The binder covered a surface of cytidine deaminase from Bacteroidota formed by the exposed edge of the enzyme's N-terminal strand, the start of a neighbouring helix and a loop near the C-terminus. The structures and binding effects described here are a model's best guesses, and none was measured.

Target sequence: MQWNIPISKHLQHGELNLEDKALVDRAIADLPNAYAPYSNFRVSAAIRLDNGSILSGCNQENSSFPVGICAERVVLSAVHASHPGARVLSMAIVCNDGKEGPHEPTAPCGMCRQALSDQVSRQSTGMRLILSTINGPTWVLDEATDLLPFRFDFQQ

Starting binder, a 67-residue minibinder: QDYISYVVLDLGDKVYIYEKFNGKWSLLAKIDIEDFKEKKINYSDFYDPYEDISEEEFEKILKKIKQ

Modelled complex:
């Protein structure tokens, strides 16, 4: 079985609409707060809530790897604690591996994809997903749950 | 139009989910067939999407299935 999920590619996040650009800008600004001493792979996730609030989170590595928390799960956990019942309308994810050269957007890991899927289910509305780099391409998905394809088969 | 592509393969006891992201194939998930049927997701079956599979290796996988 094969299928394709449409994406919108932009050469840089400056081409996004104002709200999406602002969200990516927030994720970039907070990227230095990532704790990634073991991999040097920093990730920042910023979300916009239905009340207009913007929250962000960064990955937190641990010397015991299973204790580490990805940026997406950090920020989603924060929304459940500080804004119970709020809906997450969009999420921007920015990655930086600390290396020179062209950078490309990075997809969430499988566990973070499941966390996004659960958030969409809990709020009963979709979530826009923006995958960006600091100075390079940006990819936009209209629905974050499209990154979890086996959900397609079981929820129809 | 640009896409992220998915291929789902049932290879006996397990279901394999491959993703083509940014021009590269990777094994996204390997799920026991019973867990897949029951929607019981074991996150230890998920792979890091940055452990890429070359286009050549992916084509070999597809050829084995056709036979």
């Amino acid at each position: 079985m094969q299928w394709n999920i449409p994406i919108s590619k932009h050469l840089q996040h400056g081409e996004l609409n104002l709200e999406d650009k602002a969200l990516v800008d927030r994720a970039i600004a907070d990227l230095p707060n990532a704790y990634a001493p073991y991999s040097n792979f920093r990730v920042s996730a910023a979300i916009r809530l239905d009340n207009g609030s913007i929250l962000s989170g960064c990955n937190q590595e641990n010397s015991s790897f299973p204790v580490g928390i990805c940026a997406e799960r950090v920020v989603l956990s924060a929304v459940h604690a500080s804004h119970p019942g709020a809906r997450v309308l969009s999420m921007a994810i920015v990655c930086n591996d600390g290396k020179e050269g062209p950078h490309e957007p990075t997809a969430p890991c499988g566990m973070c994809r499941q966390a996004l899927s659960d958030q969409v289910s809990r709020q009963s509305t979709g979530m826009r997903l923006i995958l960006s780099t600091i100075n390079g391409p940006t990819w936009v998905l209209d629905e974050a749950t499209d990154l979890l394809p086996f959900r397609f088969d079981f929820q129809q | 139009q640009d896409y992220i592509s998915y291929v789902v393969l049932d290879l006996g006891d397990k279901v394999y989910i491959y993703e083509k992201f940014n021009g590269k194939w990777s094994l996204l998930a390997k799920i026991d067939i019973e867990d897949f049927k029951e929607k019981k997701i074991n996150y230890s079956d998920f792979y890091d999407p940055y452990e890429d599979i070359s286009e050549e290796e992916f084509e070999k996988i597809l050829k084995k299935i056709k036979q």

The binder's first strand paired with the target's strand through backbone hydrogen bonds. Beside it, binder Phe21 lay against target Pro105 to Ala107, Leu131 and Trp139, and binder Glu19 formed a salt bridge with target Arg113. Each design made swaps in the binder of the best design so far, and these were carried forward only when it became the new best.

The first design was p.Asn22Ala + p.Asp48Glu. Asn22, in a loop, had rested on target Glu104 and Trp139, while Asp48 had no steady partner. Relative to the start, the pair was predicted to leave complex formation essentially unaffected, and it was not kept. Ala22 held the same contacts, suggesting that the amide was dispensable, and Glu48 only grazed target Cys109 and Gly110.

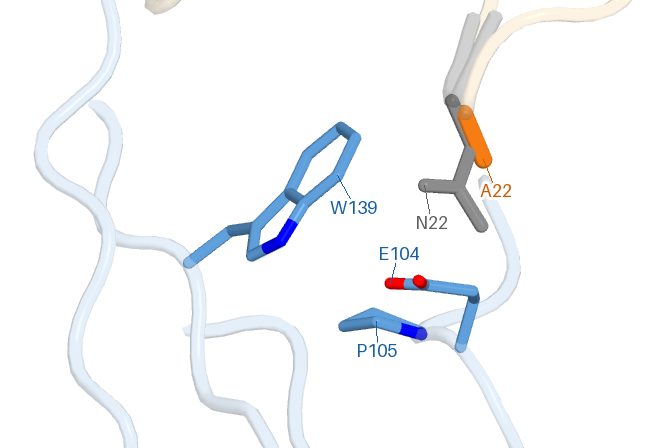
Close-up of p.Asn22Ala with target Glu104, Pro105 and Trp139, the old side chain in gray, the new one in orange and the target in blue. Only one of the repeated predictions is pictured each time, with dashes for its possible hydrogen bonds; a bond that most other predictions lack is treated as absent in the text.

Next came p.Tyr3Ile + p.Lys39Phe + p.Ile41Lys. Tyr3 had lain along target Asn4, Ile5 and Pro6, Ile41 had touched target Phe150, and Lys39 had no steady contact. Compared with the start, the set was predicted to reduce affinity. No reliable pose emerged, though losing a ring and placing a charge beside a phenylalanine were both plausible costs.

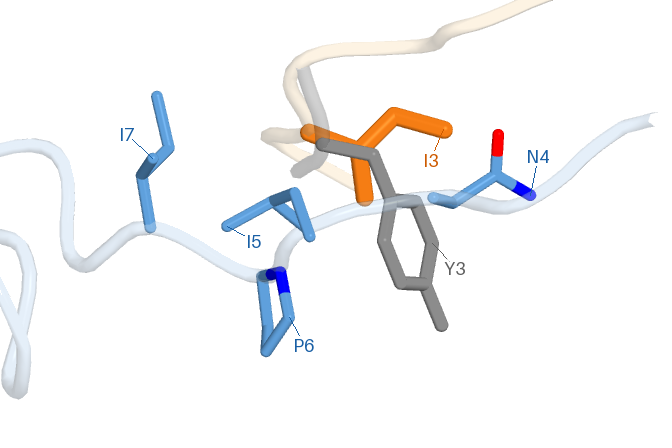
Close-up of p.Tyr3Ile with target Asn4, Ile5, Pro6 and Ile7.

In p.Tyr6Arg + p.Glu34Lys + p.Lys39Glu, only Tyr6 had been at the interface, pairing with the backbone of target Trp3, packing against Trp3, Ile5 and Pro149, and hydrogen bonding to Arg113. The predicted effect on binding, judged against the start, was a reduction. The complex could not be placed confidently, but arginine may have been ill suited to a greasy site bordered by another arginine.

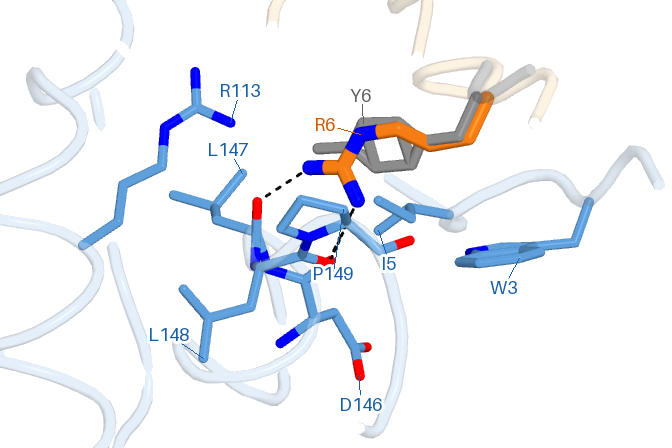
Close-up of p.Tyr6Arg with target Trp3, Ile5, Arg113 and Pro149.

The design p.Val8Pro + p.Asn22Ala revisited the loop beside target Glu104 and Trp139 and changed Val8, which had made a backbone hydrogen bond to target Met1 and touched Met1 and Trp3. Relative to the start, the modelled swaps seemed to favor complex formation, making this the best design so far. Ala22 kept its neighbours, while Pro8, lacking a backbone NH, lost the bond and only brushed Met1. The contacts did not explain the gain.

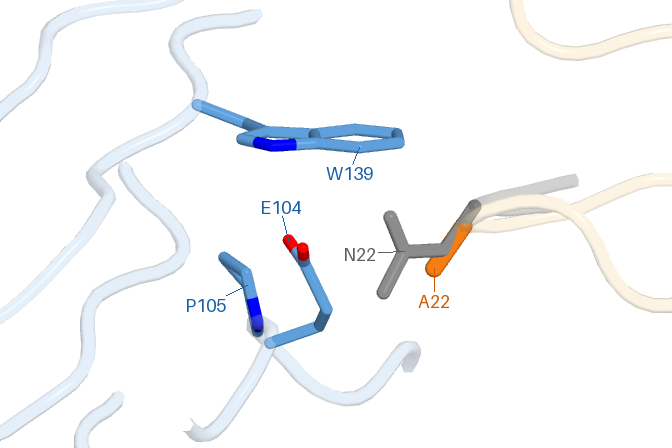
Close-up of p.Asn22Ala with target Glu104, Pro105 and Trp139.

Both swaps in p.Ser5Thr + p.Tyr6Leu lay in the pairing strand. Ser5 had hydrogen bonded to target Gln2 and Asn4, and Tyr6 had reached from the Trp3 site to target Arg113 and the Leu147 backbone. Compared with the best design so far, the pair was predicted to enhance affinity and was carried forward. Thr5 kept the bond to Asn4. Leu6 gave up the tyrosine's polar contacts but kept the strand pairing and the packing on Trp3, Ile5 and Pro149. Threonine's preference for strands or leucine's compact nonpolar shape may have helped.

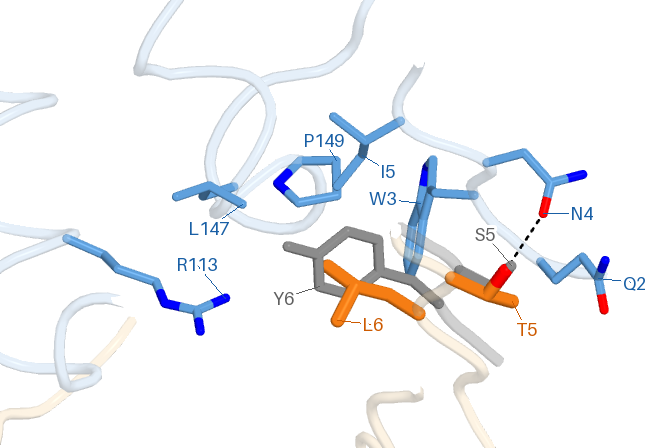
Close-up of p.Tyr6Leu and p.Ser5Thr with target Gln2, Trp3, Asn4, Ile5, Arg113 and Pro149.

Then came p.Leu28Phe + p.Asp48Glu. Leu28, in the third strand, had leaned on target Arg113, and Asp48 had no regular partner. The computed effect on binding was about neutral, so neither swap was kept. Phe28 spread onto target Gly110, Leu148 and Phe150 as well, and Glu48 met Cys109, but the extra contact brought no evident benefit.

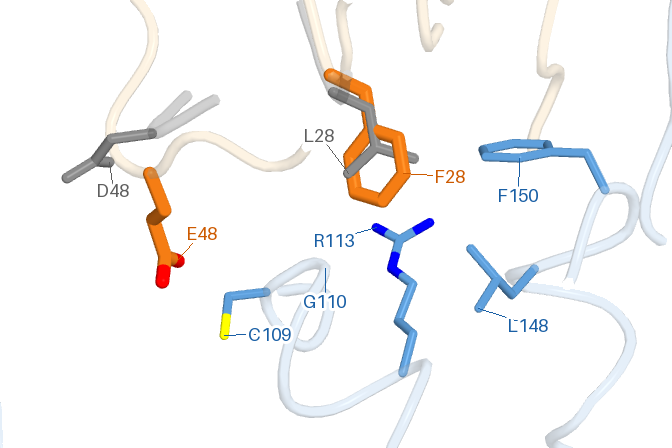
Close-up of p.Leu28Phe and p.Asp48Glu with target Cys109, Gly110, Arg113, Leu148 and Phe150.

Before p.Gln1Phe + p.Thr5Gln + p.Phe36Ile, Gln1 had hydrogen bonded to the backbone of target Ile7, Thr5 to target Asn4, and Phe36 had touched target Phe150. Relative to the best design so far, the set was predicted to strongly disfavor complex formation. Phe1 found no partner, Gln5 switched to target Gln2, and Ile36 stayed on Phe150. Losing the original hydrogen bonds may have loosened the paired strands.

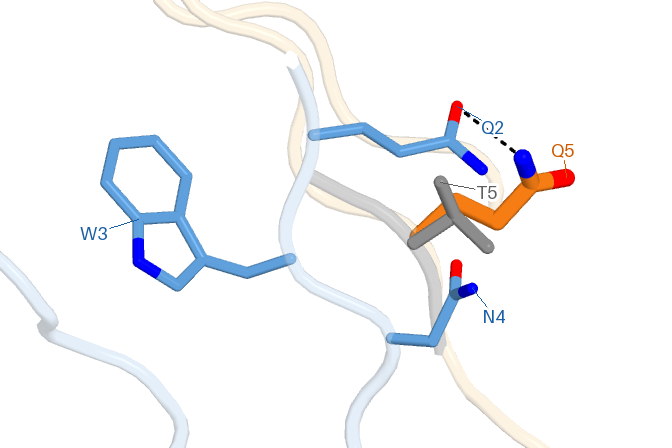
Close-up of p.Thr5Gln with target Gln2, Trp3 and Asn4.

The design p.Asp2Val + p.Phe21Val replaced Asp2, which had paired with the backbone of target Ile7 and formed a salt bridge with Lys9, and Phe21, which had covered the patch from target Pro105 to Trp139. The pair was predicted to reduce affinity sharply, and it yielded no trustworthy pose. Valine could supply neither the charge nor the broad ring, and either loss might have mattered.

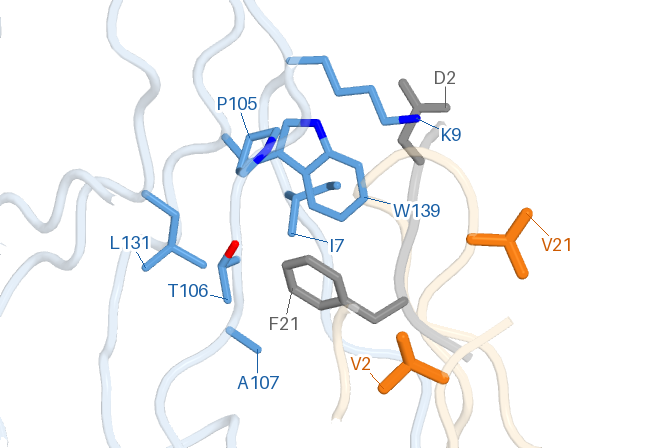
Close-up of p.Phe21Val and p.Asp2Val, laid onto the earlier design's pose, with target Ile7, Lys9, Pro105, Ala107, Leu131 and Trp139.

In p.Ala22Glu + p.Ile31Phe, Ala22 had sat against target Glu104 and Trp139, and Ile31 against target Phe150. The expected effect on binding, judged against the best design so far, was a reduction. Glu22 gained a salt bridge to target Lys9 but came close to the like-charged Glu104, while Phe31 added target Phe152. Binder Ile4 and Phe21 lost target Leu141 and Leu131 respectively, so repulsion or crowding may have disturbed the nearby packing.

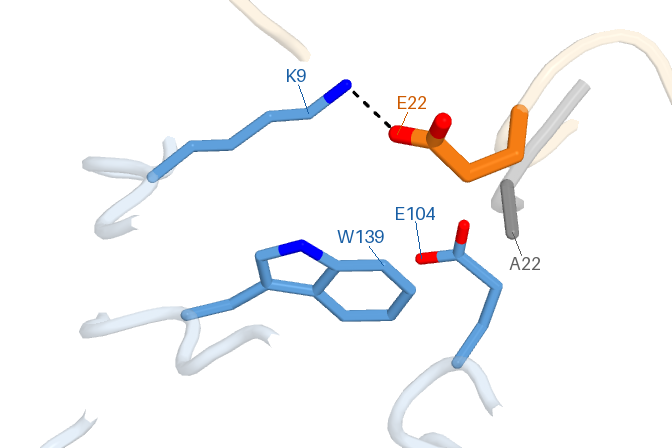
Close-up of p.Ala22Glu with target Lys9, Glu104 and Trp139.

The pair p.Asp2Phe + p.Glu19Asp altered the acids that had bridged to target Lys9 and Arg113. Relative to the best design so far, it was predicted to disfavor complex formation heavily. The shorter Asp19 still reached Arg113, and Phe2 kept its backbone pairing and packing but could not form a salt bridge. That missing charge was a plausible cause, although the swaps were not separated.

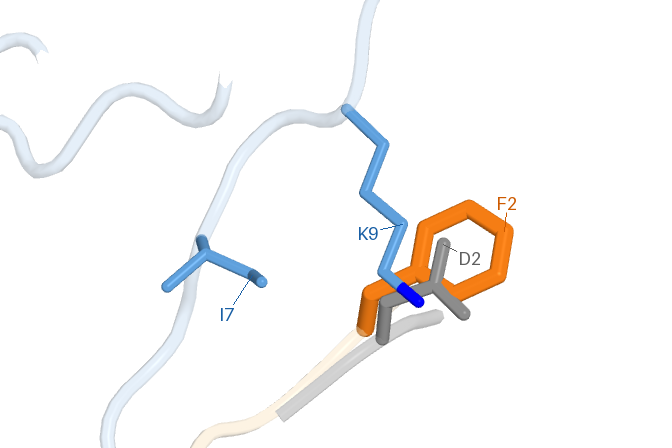
Close-up of p.Asp2Phe with target Ile7 and Lys9.

Three nonpolar residues changed in p.Ile4Leu + p.Val7Ile + p.Phe36Met. Ile4 had nestled among target Ile5, Ile7, Trp139 and Leu141, Val7 had skimmed the target's N-terminus, and Phe36 had touched target Phe150. Compared with the best design so far, the set was predicted to reduce affinity. Ile7 and Met36 of the binder behaved much like their predecessors, but Leu4 traded target Ile7, Trp139 and Leu141 for Leu147. The pocket seemed sensitive to where the side chain branched.

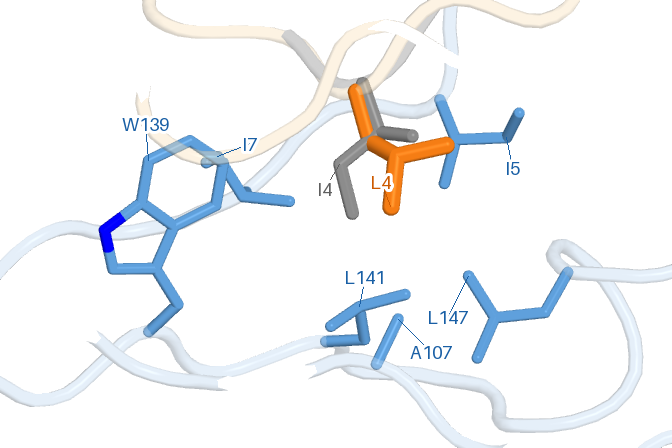
Close-up of p.Ile4Leu with target Ile5, Ile7, Trp139, Leu141 and Leu147.

Next was p.Asp2Thr + p.Leu28Val + p.Phe46Asn. Asp2 had bridged to target Lys9, Leu28 had met target Arg113, and Phe46 had covered target Gly110, Met111 and Leu148. The predicted effect on binding was a large reduction. Thr2 lost the salt bridge, Val28 hardly reached Arg113, and Asn46 made no lasting contact. Losses at several sites probably added up.

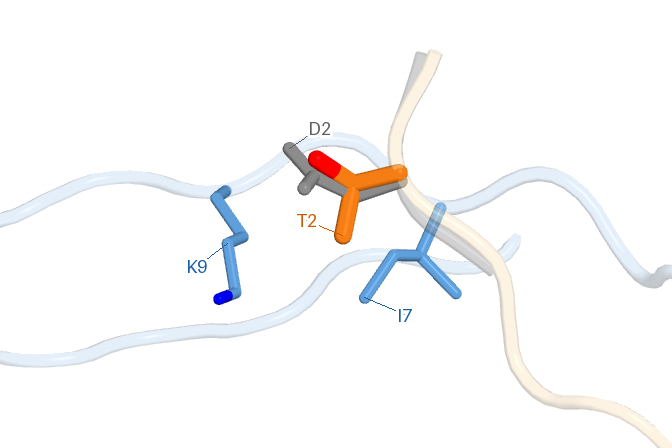
Close-up of p.Asp2Thr with target Ile7 and Lys9.

In p.Tyr3Ile + p.Leu28Trp, Tyr3 had spanned target Asn4 to Pro6, and Leu28 had rested on target Arg113. Relative to the best design so far, the modelled pair seemed to strongly disfavor complex formation. Ile3 lost Pro6, and binder Gln1 lost its bond to target Ile7. Trp28 touched the same residues that phenylalanine had. A loosened strand end or the bulkier indole could have been responsible.

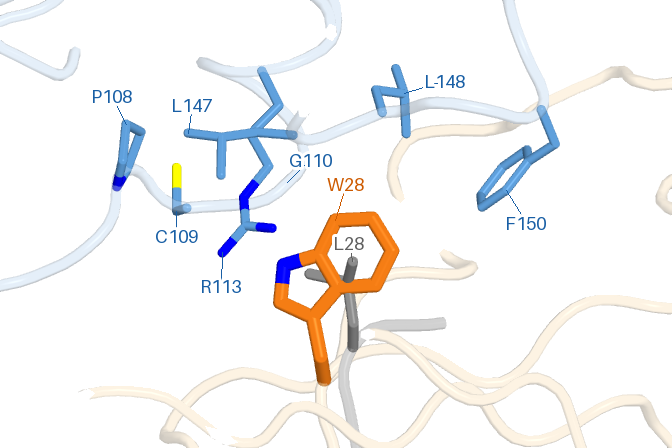
Close-up of p.Leu28Trp with target Gly110, Arg113, Leu148 and Phe150.

The design p.Ala29Glu + p.Lys39Glu changed Ala29, which had no steady contact, and Lys39, which by then formed a salt bridge with target Asp153. Compared with the best design so far, it was predicted to reduce affinity. Glu29 stayed clear of the target, and Glu39 lay against Phe152 instead of Asp153. Reversing the charge near an aspartate may have contributed.

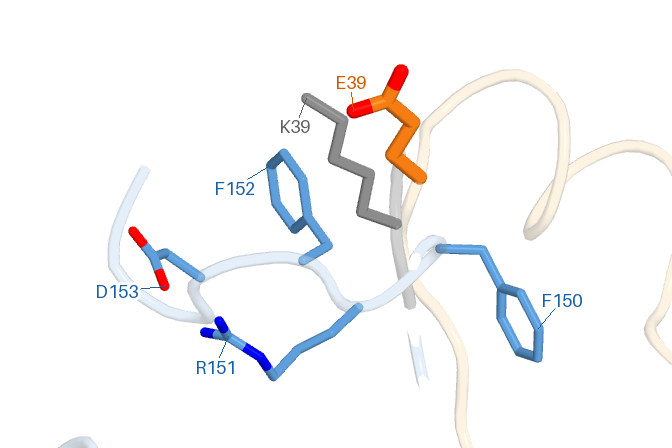
Close-up of p.Lys39Glu with target Phe150, Arg151, Phe152 and Asp153.

Before p.Leu6Arg + p.Ile41Thr + p.Phe46Ser, Leu6 had packed against target Trp3, Ile5 and Pro149, Ile41 against target Leu148, Phe150 and Arg151, and Phe46 against target Gly110, Met111 and Leu148. The computed effect on binding was a steep reduction. Arg6 hydrogen bonded to the backbone of target Asp146 and Leu147 but sat near the positive Arg113. Thr41 made only glancing contact and Ser46 none that held. The new bonds apparently could not offset repulsion and lost packing.

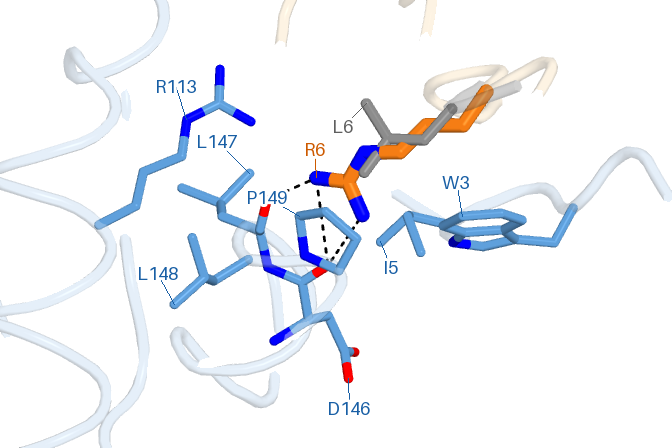
Close-up of p.Leu6Arg with target Trp3, Ile5, Arg113, Asp146, Leu147 and Pro149.

The set p.Tyr3Trp + p.Ala22Leu + p.Lys39Arg enlarged residues that had touched target Asn4 to Pro6, Glu104 and Trp139, and Asp153, respectively. Relative to the best design so far, it was predicted to disfavor complex formation markedly. Trp3 of the binder kept the tyrosine's contacts, Arg39 kept the salt bridge, and Leu22 added target Pro105. However, binder Ile4 lost target Trp139 and Leu141, and Phe21 lost Leu131, as though added bulk had pushed them away.

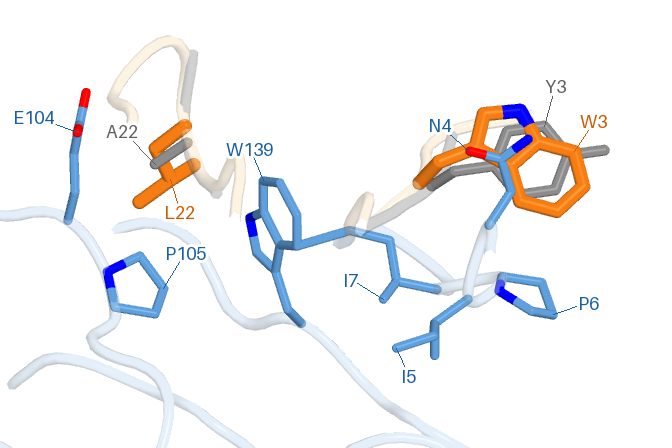
Close-up of p.Tyr3Trp and p.Ala22Leu with target Asn4, Pro6, Glu104, Pro105 and Trp139.

In p.Tyr43Glu + p.Tyr47Val, neither loop tyrosine had a steady target contact at this stage. Compared with the best design so far, the pair was predicted to enhance affinity, and it became the new best. Glu43 settled against target Met111, Val47 made no steady contact, and binder Tyr50 gained a hydrogen bond to target Arg113. The loop may have seated better without the two rings.

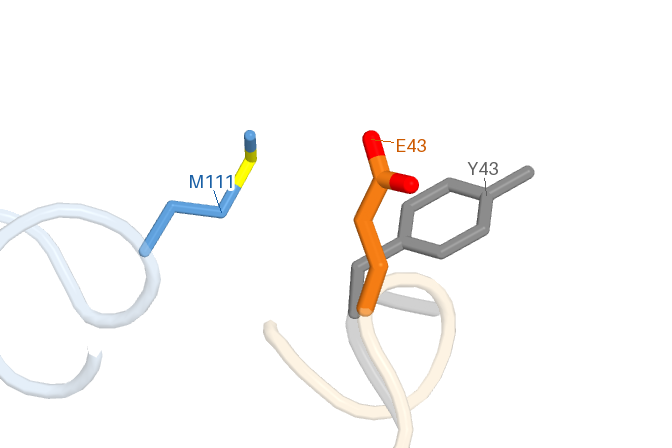
Close-up of p.Tyr43Glu with target Met111.

Then came p.Ile4Ser + p.Ala22Phe + p.Ile41Met. Ile4 had filled the pocket beside target Trp139 and Leu141, Ala22 had adjoined target Glu104 and Trp139, and Ile41 had touched target Phe150. The predicted effect on binding was a large reduction. Ser4 kept the strand pairing but packed only on target Ile5, Phe22 touched only Trp139, and Met41 moved to Phe152 and Phe154. The emptied pocket was one likely cost.

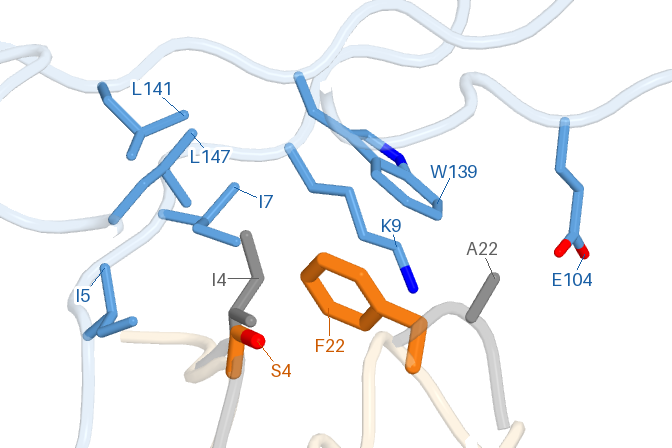
Close-up of p.Ile4Ser and p.Ala22Phe with target Ile5, Ile7, Glu104, Trp139 and Leu141.

In p.Leu28Phe + p.Tyr50Phe + p.Ile65Ala, Leu28 had touched target Arg113 and Phe150. Tyr50 had lain on target Cys109 and hydrogen bonded to Arg113 and the Pro108 backbone, while Ile65 had no steady contact. Relative to the best design so far, the set was predicted to favor complex formation and was kept. Phe28 added target Gly110 and Leu148, Phe50 traded the hydrogen bonds for packing on Ala107 and Cys109, and Ala65 stayed off the interface. Broader nonpolar cover may have helped, but Phe28 had appeared earlier without a gain, and no swap could be credited alone.

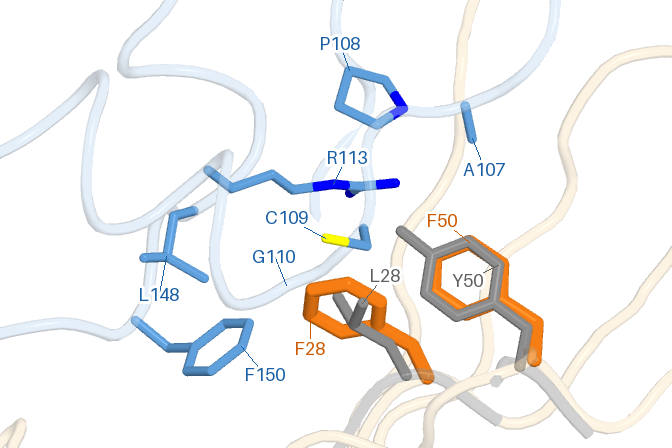
Close-up of p.Tyr50Phe and p.Leu28Phe with target Ala107, Cys109, Gly110, Arg113, Leu148 and Phe150.

That design was the best overall, with a confidently modelled interface and far better predicted binding than the start. It carried p.Ser5Thr + p.Tyr6Leu + p.Val8Pro + p.Asn22Ala + p.Leu28Phe + p.Tyr43Glu + p.Tyr47Val + p.Tyr50Phe + p.Ile65Ala.

Final binder: QDYITLVPLDLGDKVYIYEKFAGKWSLFAKIDIEDFKEKKINESDFVDPFEDISEEEFEKILKKAKQ

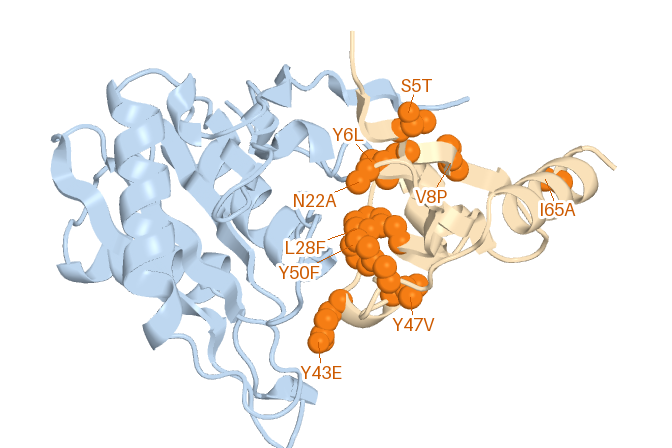
The whole final complex, with the target in pale blue, the binder in pale orange and side chains that differ from the start as orange spheres.

Taken together, the predictions favored a binder strand paired through positions 2, 4 and 6 with target Ile7, Ile5 and Trp3. Along it they favored tyrosine at 3 over target Pro6, isoleucine at 4 against Trp139 and Leu141, threonine at 5 bonded to Asn4, and leucine at 6 against Trp3 and Pro149. Aspartate was preferred at 2 near target Lys9, although that salt bridge was absent from the final model, and glutamate at 19 bridged to Arg113. Phenylalanines at binder positions 21, 28, 46 and 50 covered the target's surface from Pro105 to Gln114, while isoleucines at 17, 31 and 41 and phenylalanine at 36 gathered around target Phe150.

The predictions went against designs with arginine at binder position 6, a bulky or acidic residue at 22, an acid at 39, or polar replacements at 4, 41 and 46. Because swaps always came in groups, these preferences were inferences. Overall, the models favored intact strand pairing and well-fitted nonpolar side chains over added bulk or extra polar contacts.